# Lecture Notes: Reshaping a Minibinder for a DUF3368 Domain-Containing Protein

The target was a bacterial DUF3368 domain-containing protein; DUF stands for "domain of unknown function". The binder was a minibinder, a single small chain of 64 residues.

Target sequence: MTSIWDAPPLITCARFRVDGQLVLDLVLGAGTIVIPEEVRQETVDAGLAGGYPDAVAIRERVAAGGVVVRRTSRLAEPLEQVLDAYRLHEGDKAVVRLSLQAPDADAVVTDDRLLFAVLHRCGCRALFLPDLVEAVVAQGAFGAGTGGRILRAIRPRLPAGFVEHSLRRLEGVI

Starting binder sequence: DFKKFIKKFMENPESMKKSEDFELIRRLLLLMLEDFFEEFGEEGFDEEEYEQFKFLKEFVKKRR

Predicted structure:
Amino acid sequence: MTSIWDAPPLITCARFRVDGQLVLDLVLGAGTIVIPEEVRQETVDAGLAGGYPDAVAIRERVAAGGVVVRRTSRLAEPLEQVLDAYRLHEGDKAVVRLSLQAPDADAVVTDDRLLFAVLHRCGCRALFLPDLVEAVVAQGAFGAGTGGRILRAIRPRLPAGFVEHSLRRLEGVI
Amino acid sequence: DFKKFIKKFMENPESMKKSEDFELIRRLLLLMLEDFFEEFGEEGFDEEEYEQFKFLKEFVKKRR
Repeated sequence: MTSIWDAPPLITCARFRVDGQLVLDLVLGAGTIVIPEEVRQETVDAGLAGGYPDAVAIRERVAAGGVVVRRTSRLAEPLEQVLDAYRLHEGDKAVVRLSLQAPDADAVVTDDRLLFAVLHRCGCRALFLPDLVEAVVAQGAFGAGTGGRILRAIRPRLPAGFVEHSLRRLEGVI
Repeated sequence: DFKKFIKKFMENPESMKKSEDFELIRRLLLLMLEDFFEEFGEEGFDEEEYEQFKFLKEFVKKRR
């Protein structure tokens, strides 16, 4: 699976371990993560300047080729004008641009409700991070037990209620 | 920044209709209007701004 990510879910996956493994490595076992250069600058460059260990982890996976960095081009001017009217960070706008310019990606991963809605209107398959974890379990890259432990580990970084439905599904309660 | 967008849009609304991406633009503008209704208090617009807003709403109802 190839997926395009904004910065927050990437940072989240680089901060937690499950069963002795970095969550980012468990997700990379299911496929490739693609990020726009603006997301690399935010997660790696700014994160290293701030002294964050997740930035080191992300940098290493970029160097190894599991996290692929891509550049984007400006969209046609009327569309850029509309995109600029939203309250999106530059990294979020870059995610939209990349999603439209690389339509072969299987999903776009974000935890921002506004970016999710924008991506949906663009015809992209937008997923919140718990939805991605369920998709990786369904692909067989790791079991539902591991998926549930991932969701529990990352829960503090996510908005209230985000993980609960996915957790119930993975644990067989629904 | 929505008010600034409307003012710029009013300078040449037809440029968006001529775009290859018009249907995508229309869908994004519809989302923006929905988002605005949920966040905007009516106290935020003067009469001219409100008339421009109404024009934009009619503009996005029309398919090409």

The site lay mainly on target helices. Pro78, Leu79, Val82, Ala85, Leu100, Leu114, Ala117, Val118 and Cys122 gave it a largely nonpolar face, with Tyr86 in a loop. Glu77, Gln81 and Arg121 added polar or charged groups. The binder's helices are numbered 1 to 4 along its chain.

Every structure and outcome below is a model prediction, and experiments might disagree. The starting design had no reliable modelled placement on the target. Each step tested a set of substitutions on the parent sequence, meaning the best design so far.

## 1. Positions 5, 28 and 34

The substitutions were methionine in place of Phe5 (helix 1), and lysine in place of Leu28 and glycine in place of Glu34 (both helix 3). The variant ranked worse, so the parent sequence stayed. Neither design could be placed reliably, so there were no contacts to compare. One possible factor is that lysine put a charge where leucine had been nonpolar.

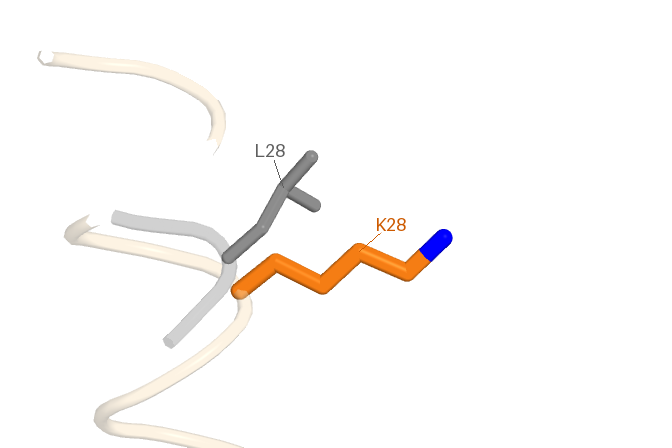
Lysine in place of Leu28, with the old side chain gray, the new one orange and the old binder laid onto the new pose; no target residue is close enough to be drawn. In every panel, a dashed line is a polar contact in that particular model; some don't hold up in repeat predictions, and the text doesn't count them.

## 2. Positions 1, 32 and 34

This step placed glutamate in place of Asp1 in the opening loop, with isoleucine in place of Met32 and proline in place of Glu34 in helix 3. Predicted binding was reduced, and the parent sequence was kept. Contacts could not be trusted for either design. Proline commonly disrupts helices, which may have counted against the set.

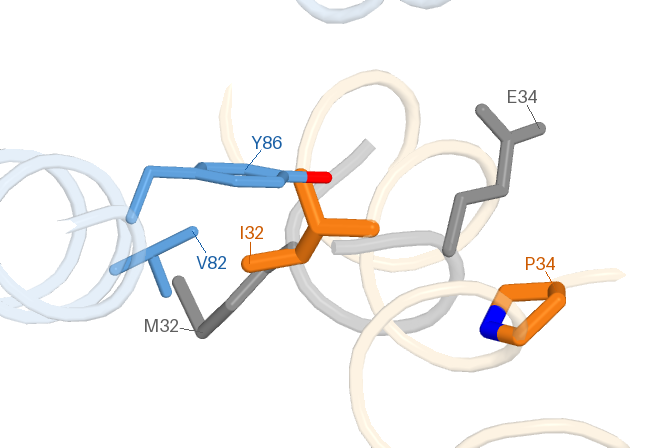
Isoleucine in place of Met32 and proline in place of Glu34, near target residues Val82 and Tyr86, with the old binder laid onto the new pose.

## 3. Positions 5, 24 and 27

Leucine in place of Phe5 (helix 1) was combined with isoleucine in place of Leu24 and tyrosine in place of Arg27 (helix 3). The modelled interaction got weaker, leaving the parent sequence as it was. With no dependable placement before or after, the contacts could not explain the result.

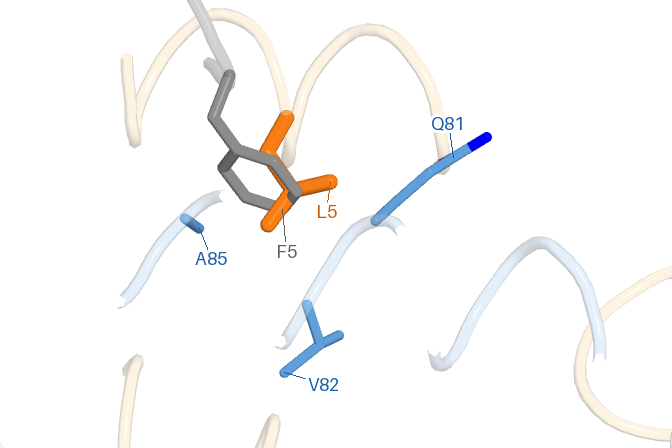
Leucine in place of Phe5, near target residues Gln81, Val82 and Ala85.

## 4. Positions 16, 27 and 31

Here valine took the place of Met16 in helix 2, while in helix 3 proline was put in place of Arg27 and valine in place of Leu31. The set ranked worse and was not carried forward. Again neither model gave firm contacts. Proline within a helix is a plausible liability, though the step did not isolate it.

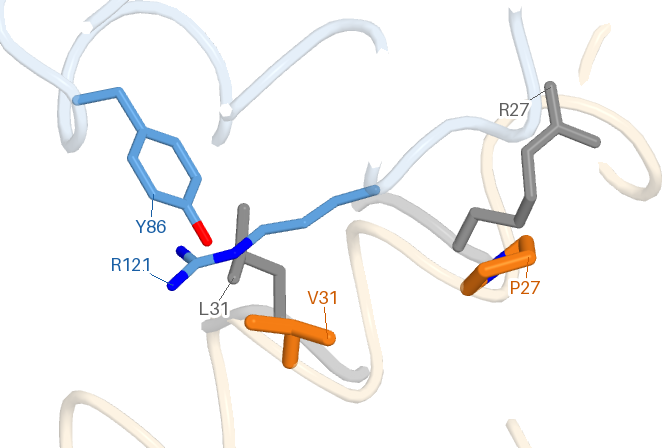
Valine in place of Leu31 and proline in place of Arg27, near target residues Tyr86 and Arg121, with the old binder laid onto the new pose.

## 5. Positions 2, 15 and 16

The substitutions were leucine in place of Phe2 (helix 1), and tyrosine in place of both Ser15 and Met16 (helix 2). Predicted binding was improved by a large margin, and all three became part of the parent sequence. The variant now had a confident modelled placement. Tyr15 lay against the target's Pro78; Tyr16 did too, and hydrogen-bonded to Gln81. Leu2 made only slight contact with Ala85. Tyrosine offers both an aromatic ring and a hydroxyl, which may suit this mixed edge, but the three changes were not separated.

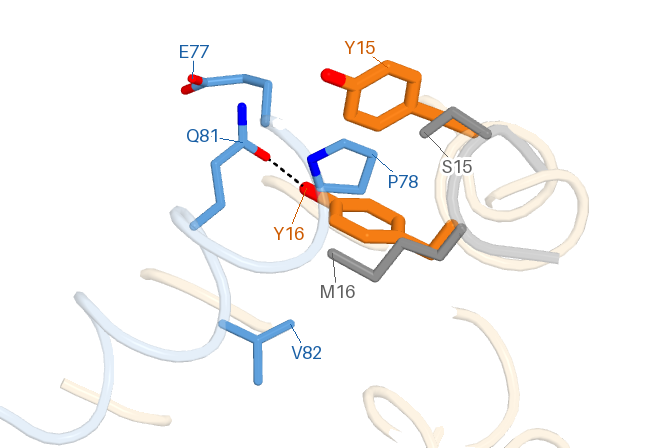
Tyrosine in place of Met16 and of Ser15, near target residues Glu77, Pro78, Gln81 and Val82.

## 6. Positions 24, 25 and 31

All three substitutions fell in helix 3: isoleucine in place of Leu24, threonine in place of Ile25 and phenylalanine in place of Leu31. The variant ranked far worse, and the parent sequence stood. In the parent, Leu24 touched Leu79, Leu100 and Cys122; Ile25 covered Pro78, Leu79 and Val82; Leu31 met Tyr86, Ala117, Val118 and Arg121. None of these contacts could be confirmed afterwards. Threonine's polarity may have suited the nonpolar patch under position 25 poorly.

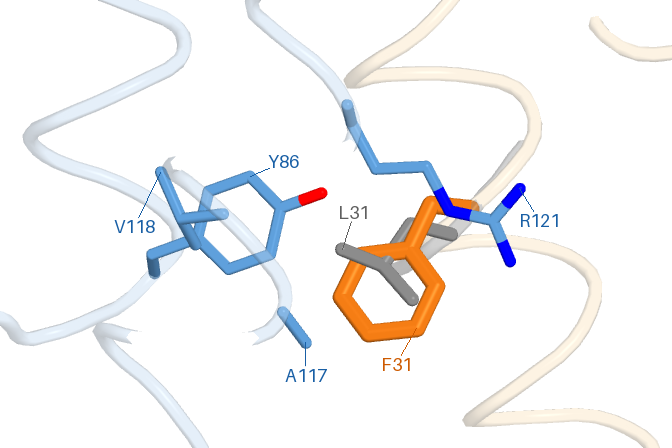
Phenylalanine in place of Leu31, near target residues Tyr86, Ala117, Val118 and Arg121.

## 7. Positions 25, 32 and 34

Helix 3 received leucine in place of Ile25, arginine in place of Met32 and asparagine in place of Glu34. Predicted binding was greatly reduced, so none was adopted. Met32 had rested on Ala85 and Tyr86, and Glu34 had formed a salt bridge with the target's Arg121; the variant had no reliable placement. Asparagine carries no charge and cannot replace that salt bridge, a likely but unisolated contribution.

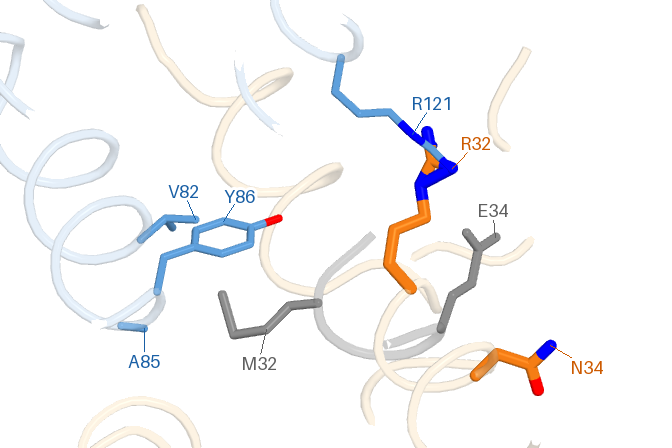
Arginine in place of Met32 and asparagine in place of Glu34, near target residues Val82, Ala85, Tyr86 and Arg121, with the variant laid onto the earlier design's pose.

## 8. Positions 1, 24 and 30

Alanine in place of Asp1 (loop) was joined by methionine in place of Leu24 and valine in place of Leu30 (helix 3). The modelled interaction became weaker, and the parent sequence was retained. Position 1 exchanged a backbone-to-backbone hydrogen bond with Ala85 for nonpolar contact with it. Met24 kept all of leucine's contacts, and Val30 still only grazed Arg121. Arg27 and Leu28 even gained contacts, so the contacts do not account for the decline.

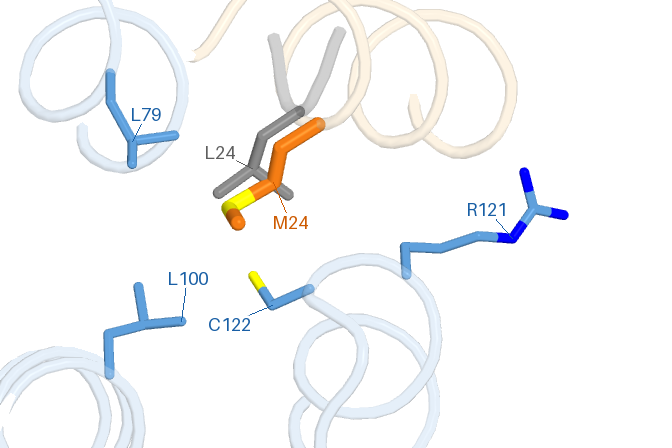
Methionine in place of Leu24, near target residues Leu79, Leu100, Arg121 and Cys122.

## 9. Positions 2, 31 and 32

This set had alanine in place of Leu2 (helix 1), and threonine in place of Leu31 and leucine in place of Met32 (helix 3). It ranked far worse; the parent sequence did not change. Thr31 hydrogen-bonded to Arg121 but lost Tyr86, Ala117 and Val118. Leu32 retained Ala85 and Tyr86 and added a backbone hydrogen bond to Tyr86, while Ala2 still made slight contact with Ala85. Asp1 lost its hydrogen bond. The smaller, more polar threonine probably covered less of the nonpolar surface.

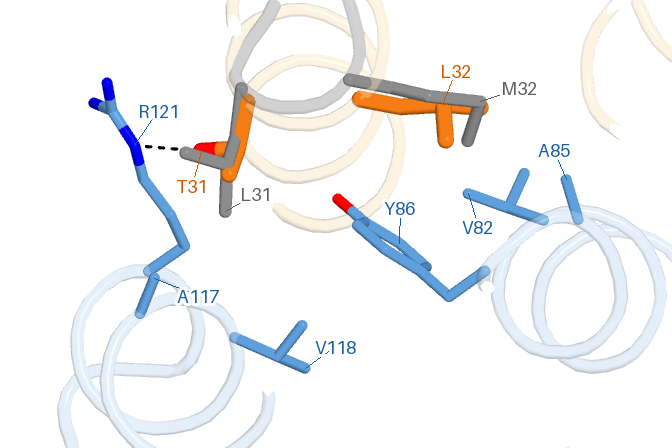
Threonine in place of Leu31 and leucine in place of Met32, near target residues Val82, Ala85, Tyr86, Ala117, Val118 and Arg121.

## 10. Positions 1, 5, 28 and 32

Four substitutions were made: tryptophan in place of Asp1 (loop), methionine in place of Phe5 (helix 1), and tryptophan in place of Leu28 and tyrosine in place of Met32 (helix 3). Predicted binding fell sharply, and all four were dropped. Phe5 had contacted Gln81, Val82 and Ala85. Leu28 had touched Val82 and Tyr86, with a backbone hydrogen bond to Tyr86. No confident arrangement remained, perhaps because the larger aromatic groups were hard to accommodate.

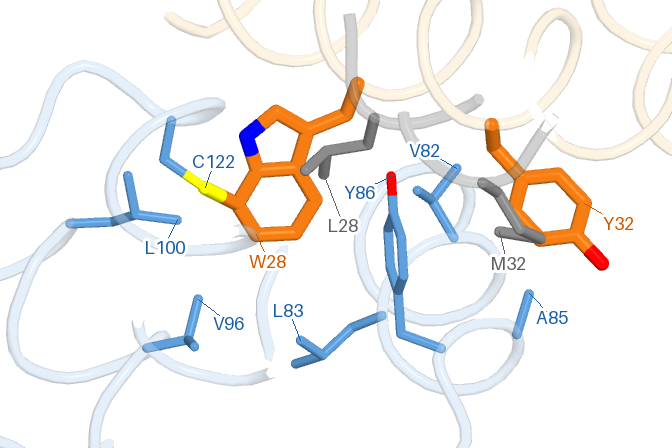
Tryptophan in place of Leu28 and tyrosine in place of Met32, near target residues Val82, Leu83, Ala85, Tyr86, Val96, Leu100 and Cys122.

## 11. Positions 30, 32 and 58

Alanine in place of Leu30 and isoleucine in place of Met32 altered helix 3; aspartate in place of Glu58 altered helix 4. The variant ranked worse, and the parent sequence remained. Ile32 kept Tyr86 but lost Ala85, and Asp1 lost its backbone hydrogen bond to Ala85. Position 30 grazed Arg121 before and after, while position 58 had no steady target contact. The lost contacts near Ala85 may have contributed.

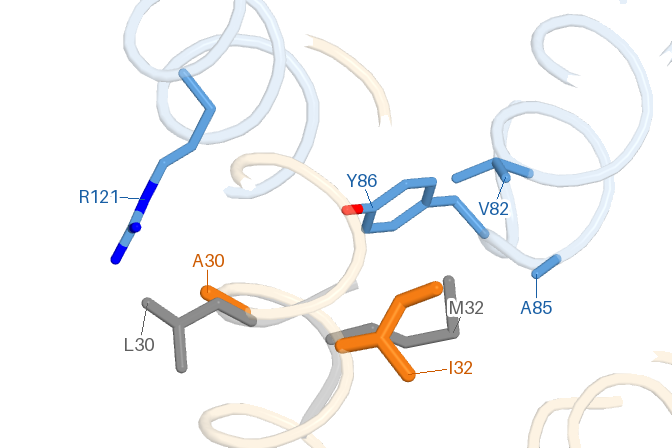
Isoleucine in place of Met32 and alanine in place of Leu30, near target residues Val82, Ala85, Tyr86 and Arg121.

## 12. Positions 15, 27, 28 and 31

Tryptophan in place of Tyr15 changed helix 2, while helix 3 took tyrosine in place of both Arg27 and Leu28, and valine in place of Leu31. The modelled interaction was much weaker, and the parent sequence held. Arg27's side chain had hydrogen-bonded to the backbone of Arg121. That bond, and the contacts of the other three positions, had no reliable counterpart in the variant. With four changes at once, the contacts cannot show which mattered.

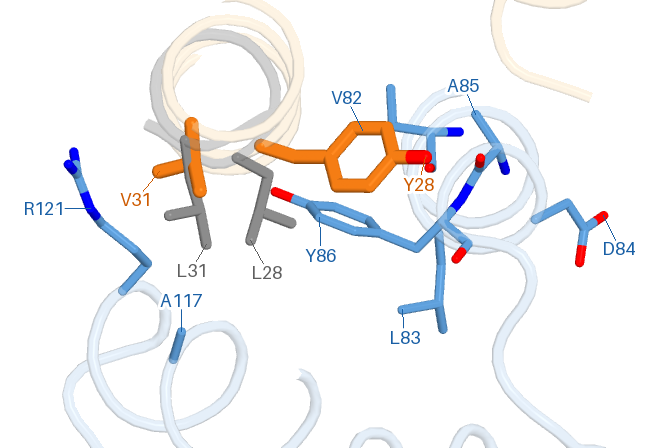
Tyrosine in place of Leu28 and valine in place of Leu31, near target residues Val82, Leu83, Asp84, Ala85, Tyr86, Ala117 and Arg121, with the variant laid onto the earlier design's pose.

## 13. Positions 16, 21, 28 and 32

The set comprised phenylalanine in place of Tyr16 (helix 2), glutamate in place of Asp21 (loop), and tyrosine in place of Leu28 and valine in place of Met32 (helix 3). It ranked far worse and was left out of the parent sequence. Tyr16 had contacted Pro78 and hydrogen-bonded to Gln81, while Asp21 had rested on Leu79. No dependable placement survived. Phenylalanine lacks the hydroxyl needed for tyrosine's hydrogen bond, one plausible cost among four changes.

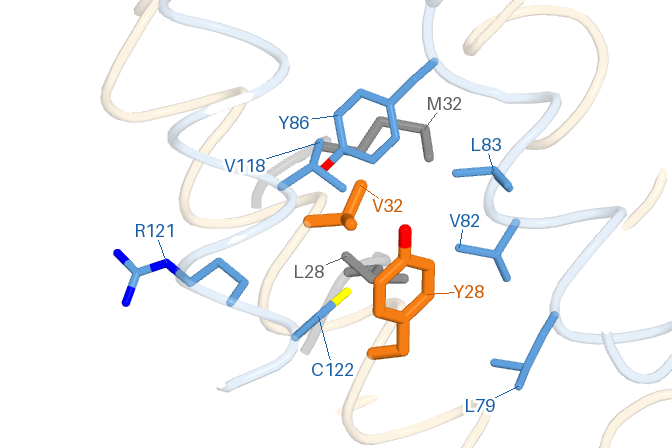
Tyrosine in place of Leu28 and valine in place of Met32, near target residues Leu79, Val82, Leu83, Tyr86, Val118, Arg121 and Cys122.

## 14. Positions 2, 8 and 28

In helix 1, arginine was put in place of both Leu2 and Lys8; in helix 3, tyrosine was put in place of Leu28. Predicted binding was strongly reduced, so the parent sequence was unchanged. Leu2 had lightly touched Ala85, and Lys8 had done the same with Gln81. Neither contact, nor those of Leu28, could be placed with confidence afterwards. A charged arginine beside small, nonpolar Ala85 may have been a poor match.

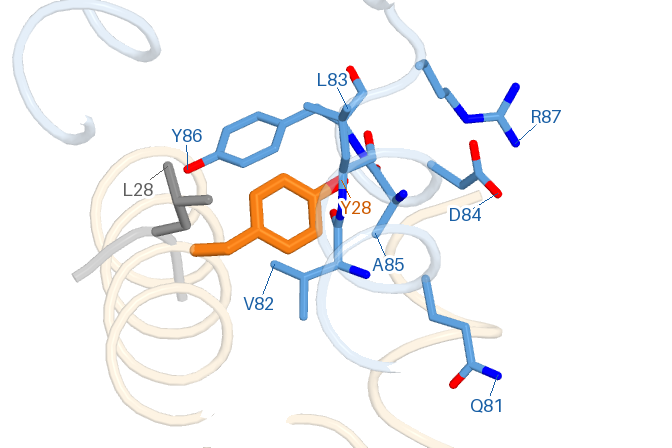
Tyrosine in place of Leu28, near target residues Gln81, Val82, Leu83, Asp84, Ala85, Tyr86 and Arg87, with the variant laid onto the earlier design's pose.

## 15. Positions 8, 25 and 32

Tryptophan in place of Lys8 (helix 1) came with tryptophan in place of Ile25 and phenylalanine in place of Met32 (helix 3). The variant ranked far worse, and the parent sequence was preserved. Ile25's contacts with Pro78, Leu79 and Val82, and Met32's with Ala85 and Tyr86, were no longer reliably modelled. The new groups at positions 25 and 32 were still largely nonpolar, so their greater bulk may have been the difficulty.

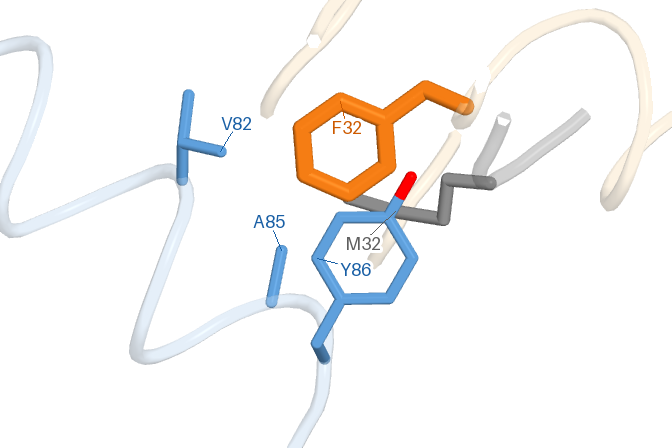
Phenylalanine in place of Met32, near target residues Val82, Ala85 and Tyr86.

## 16. Positions 1, 24, 27 and 35

Glycine in place of Asp1 (loop) accompanied three substitutions in helix 3: isoleucine in place of Leu24, asparagine in place of Arg27 and methionine in place of Asp35. The set ranked better, and all four entered the parent sequence. Gly1 lost the backbone hydrogen bond to Ala85, and Ile24 kept Leu79 and Cys122 but not Leu100. Asn27 kept its side-chain hydrogen bond to the backbone of Arg121 and added one from its own backbone. Met35 rested on Tyr86 and Leu114, where Asp35 had only brushed Leu114. Replacing a charge with a nonpolar group there may have helped, but no single change can claim the gain.

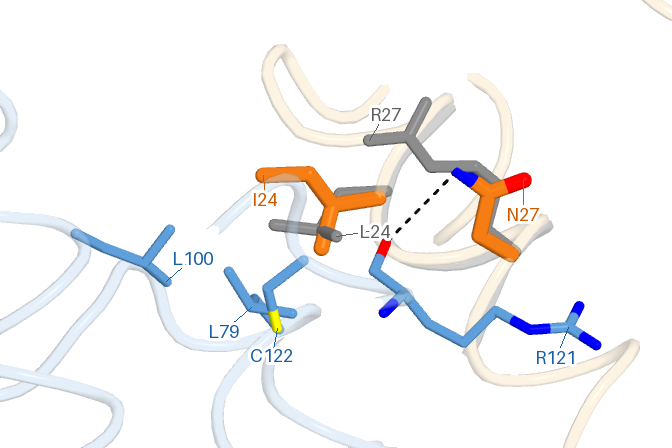
Isoleucine in place of Leu24 and asparagine in place of Arg27, near target residues Leu79, Leu100, Arg121 and Cys122.

## 17. Positions 15, 30 and 62

The substitutions were isoleucine in place of Tyr15 (helix 2), alanine in place of Leu30 (helix 3) and glutamate in place of Lys62 (helix 4). Predicted binding was improved, and the parent sequence took on all three. Yet Ile15 made only slight contact with Pro78 and Gln81, Ala30 still grazed Arg121, and position 62 had no steady contact. Lys8 gained Gln81 and Leu29 gained Val82, while Met32 lost Val82. These mixed shifts do not clearly explain the improvement.

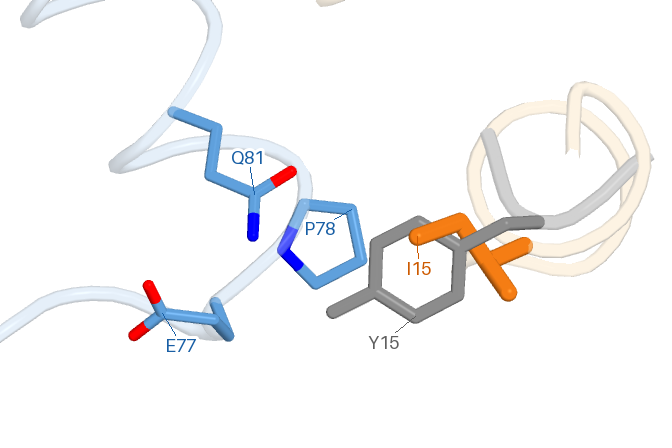
Isoleucine in place of Tyr15, near target residues Glu77, Pro78 and Gln81.

## 18. Positions 1, 16 and 28

Asparagine in place of Gly1 (loop), phenylalanine in place of Tyr16 (helix 2) and phenylalanine in place of Leu28 (helix 3) were tried together. The modelled interaction became far weaker, and the parent sequence stayed put. Phe28 kept leucine's contacts and its backbone hydrogen bond to Tyr86, and also reached Leu79 and Arg121. Phe16 still covered Pro78 and Val82 but lost the hydrogen bond to Gln81. That loss may have mattered, though it hardly explains so large a drop; more contact did not mean a better rank.

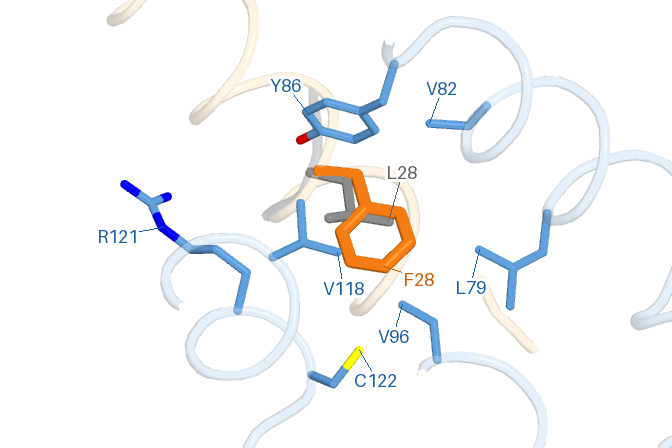
Phenylalanine in place of Leu28, near target residues Leu79, Val82, Tyr86, Val96, Val118, Arg121 and Cys122.

## 19. Positions 15, 32 and 61

This step put tyrosine in place of Ile15 (helix 2), isoleucine in place of Met32 (helix 3) and glutamate in place of Lys61 (helix 4). The variant ranked better, and its three substitutions joined the parent sequence. Tyr15 regained firm contact with Pro78, a pairing of aromatic ring and proline that may have helped. Ile32 kept Tyr86 but gave up Ala85 and a backbone hydrogen bond to Tyr86. Leu28 gained Arg121, and position 61 had no steady contact. The contributions were not separated.

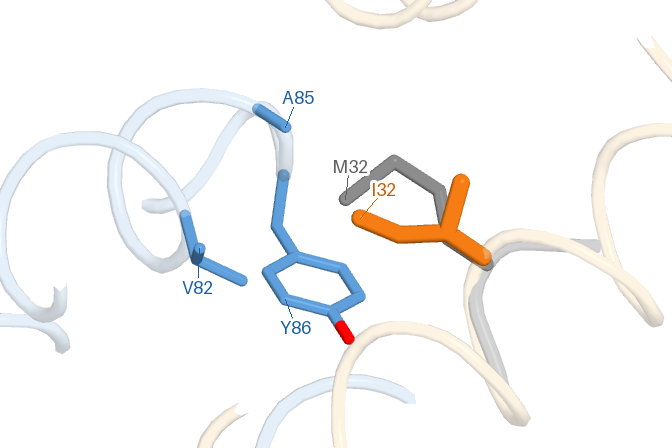
Isoleucine in place of Met32, near target residues Val82, Ala85 and Tyr86.

## The Best Design

The overall best was the design from step 19, predicted to bind far better than the starting one, with a confident modelled interface.

Final binder sequence: GLKKFIKKFMENPEYYKKSEDFEIIRNLLALILEMFFEEFGEEGFDEEEYEQFKFLKEFVEERR

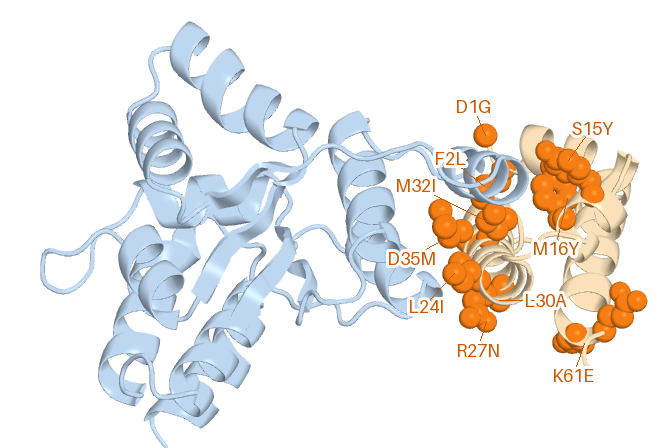
The whole final complex, with the target pale blue, the binder pale orange and the side chains that differ from the start shown as orange spheres.

## What This Target Wants from a Binder

The predictions favored a mostly nonpolar helix 3 with polar contacts at its edge. Ile25 covered Pro78, Leu79 and Val82; Leu28 and Leu31 spanned the surface from Val82 and Tyr86 to Val118 and Arg121. Every replacement tried at these three positions lost, whether polar, aromatic or merely a different aliphatic group, but always alongside other changes. Keeping these residues is therefore the cautious choice, not a proven rule.

Position 32 called for a nonpolar side chain next to Tyr86. Methionine served well, and isoleucine lost in two sets before succeeding in a third, so its value seemed to depend on its surroundings. Isoleucine at position 24 was similarly inconsistent. Met35, which touched Tyr86 and Leu114, appeared only in a successful set.

Arg121 favored polar partners: Glu34 through a salt bridge, and Asn27 through a hydrogen bond to its backbone. Glycine, proline and asparagine at position 34 all belonged to losing sets.

On helix 2, tyrosine suited position 16, where it met Pro78 and Val82 and hydrogen-bonded to Gln81; both sets with phenylalanine there lost. Tyr15 gave firm contact with Pro78, although isoleucine was also tolerated. On helix 1, Phe5 rested on Val82 and Ala85, and neither methionine nor leucine replaced it successfully.

The predictions advised against placing charge or extra aromatic bulk at the center of helix 3, and against proline within it. They also warned against judging a design by the extent of its contacts alone.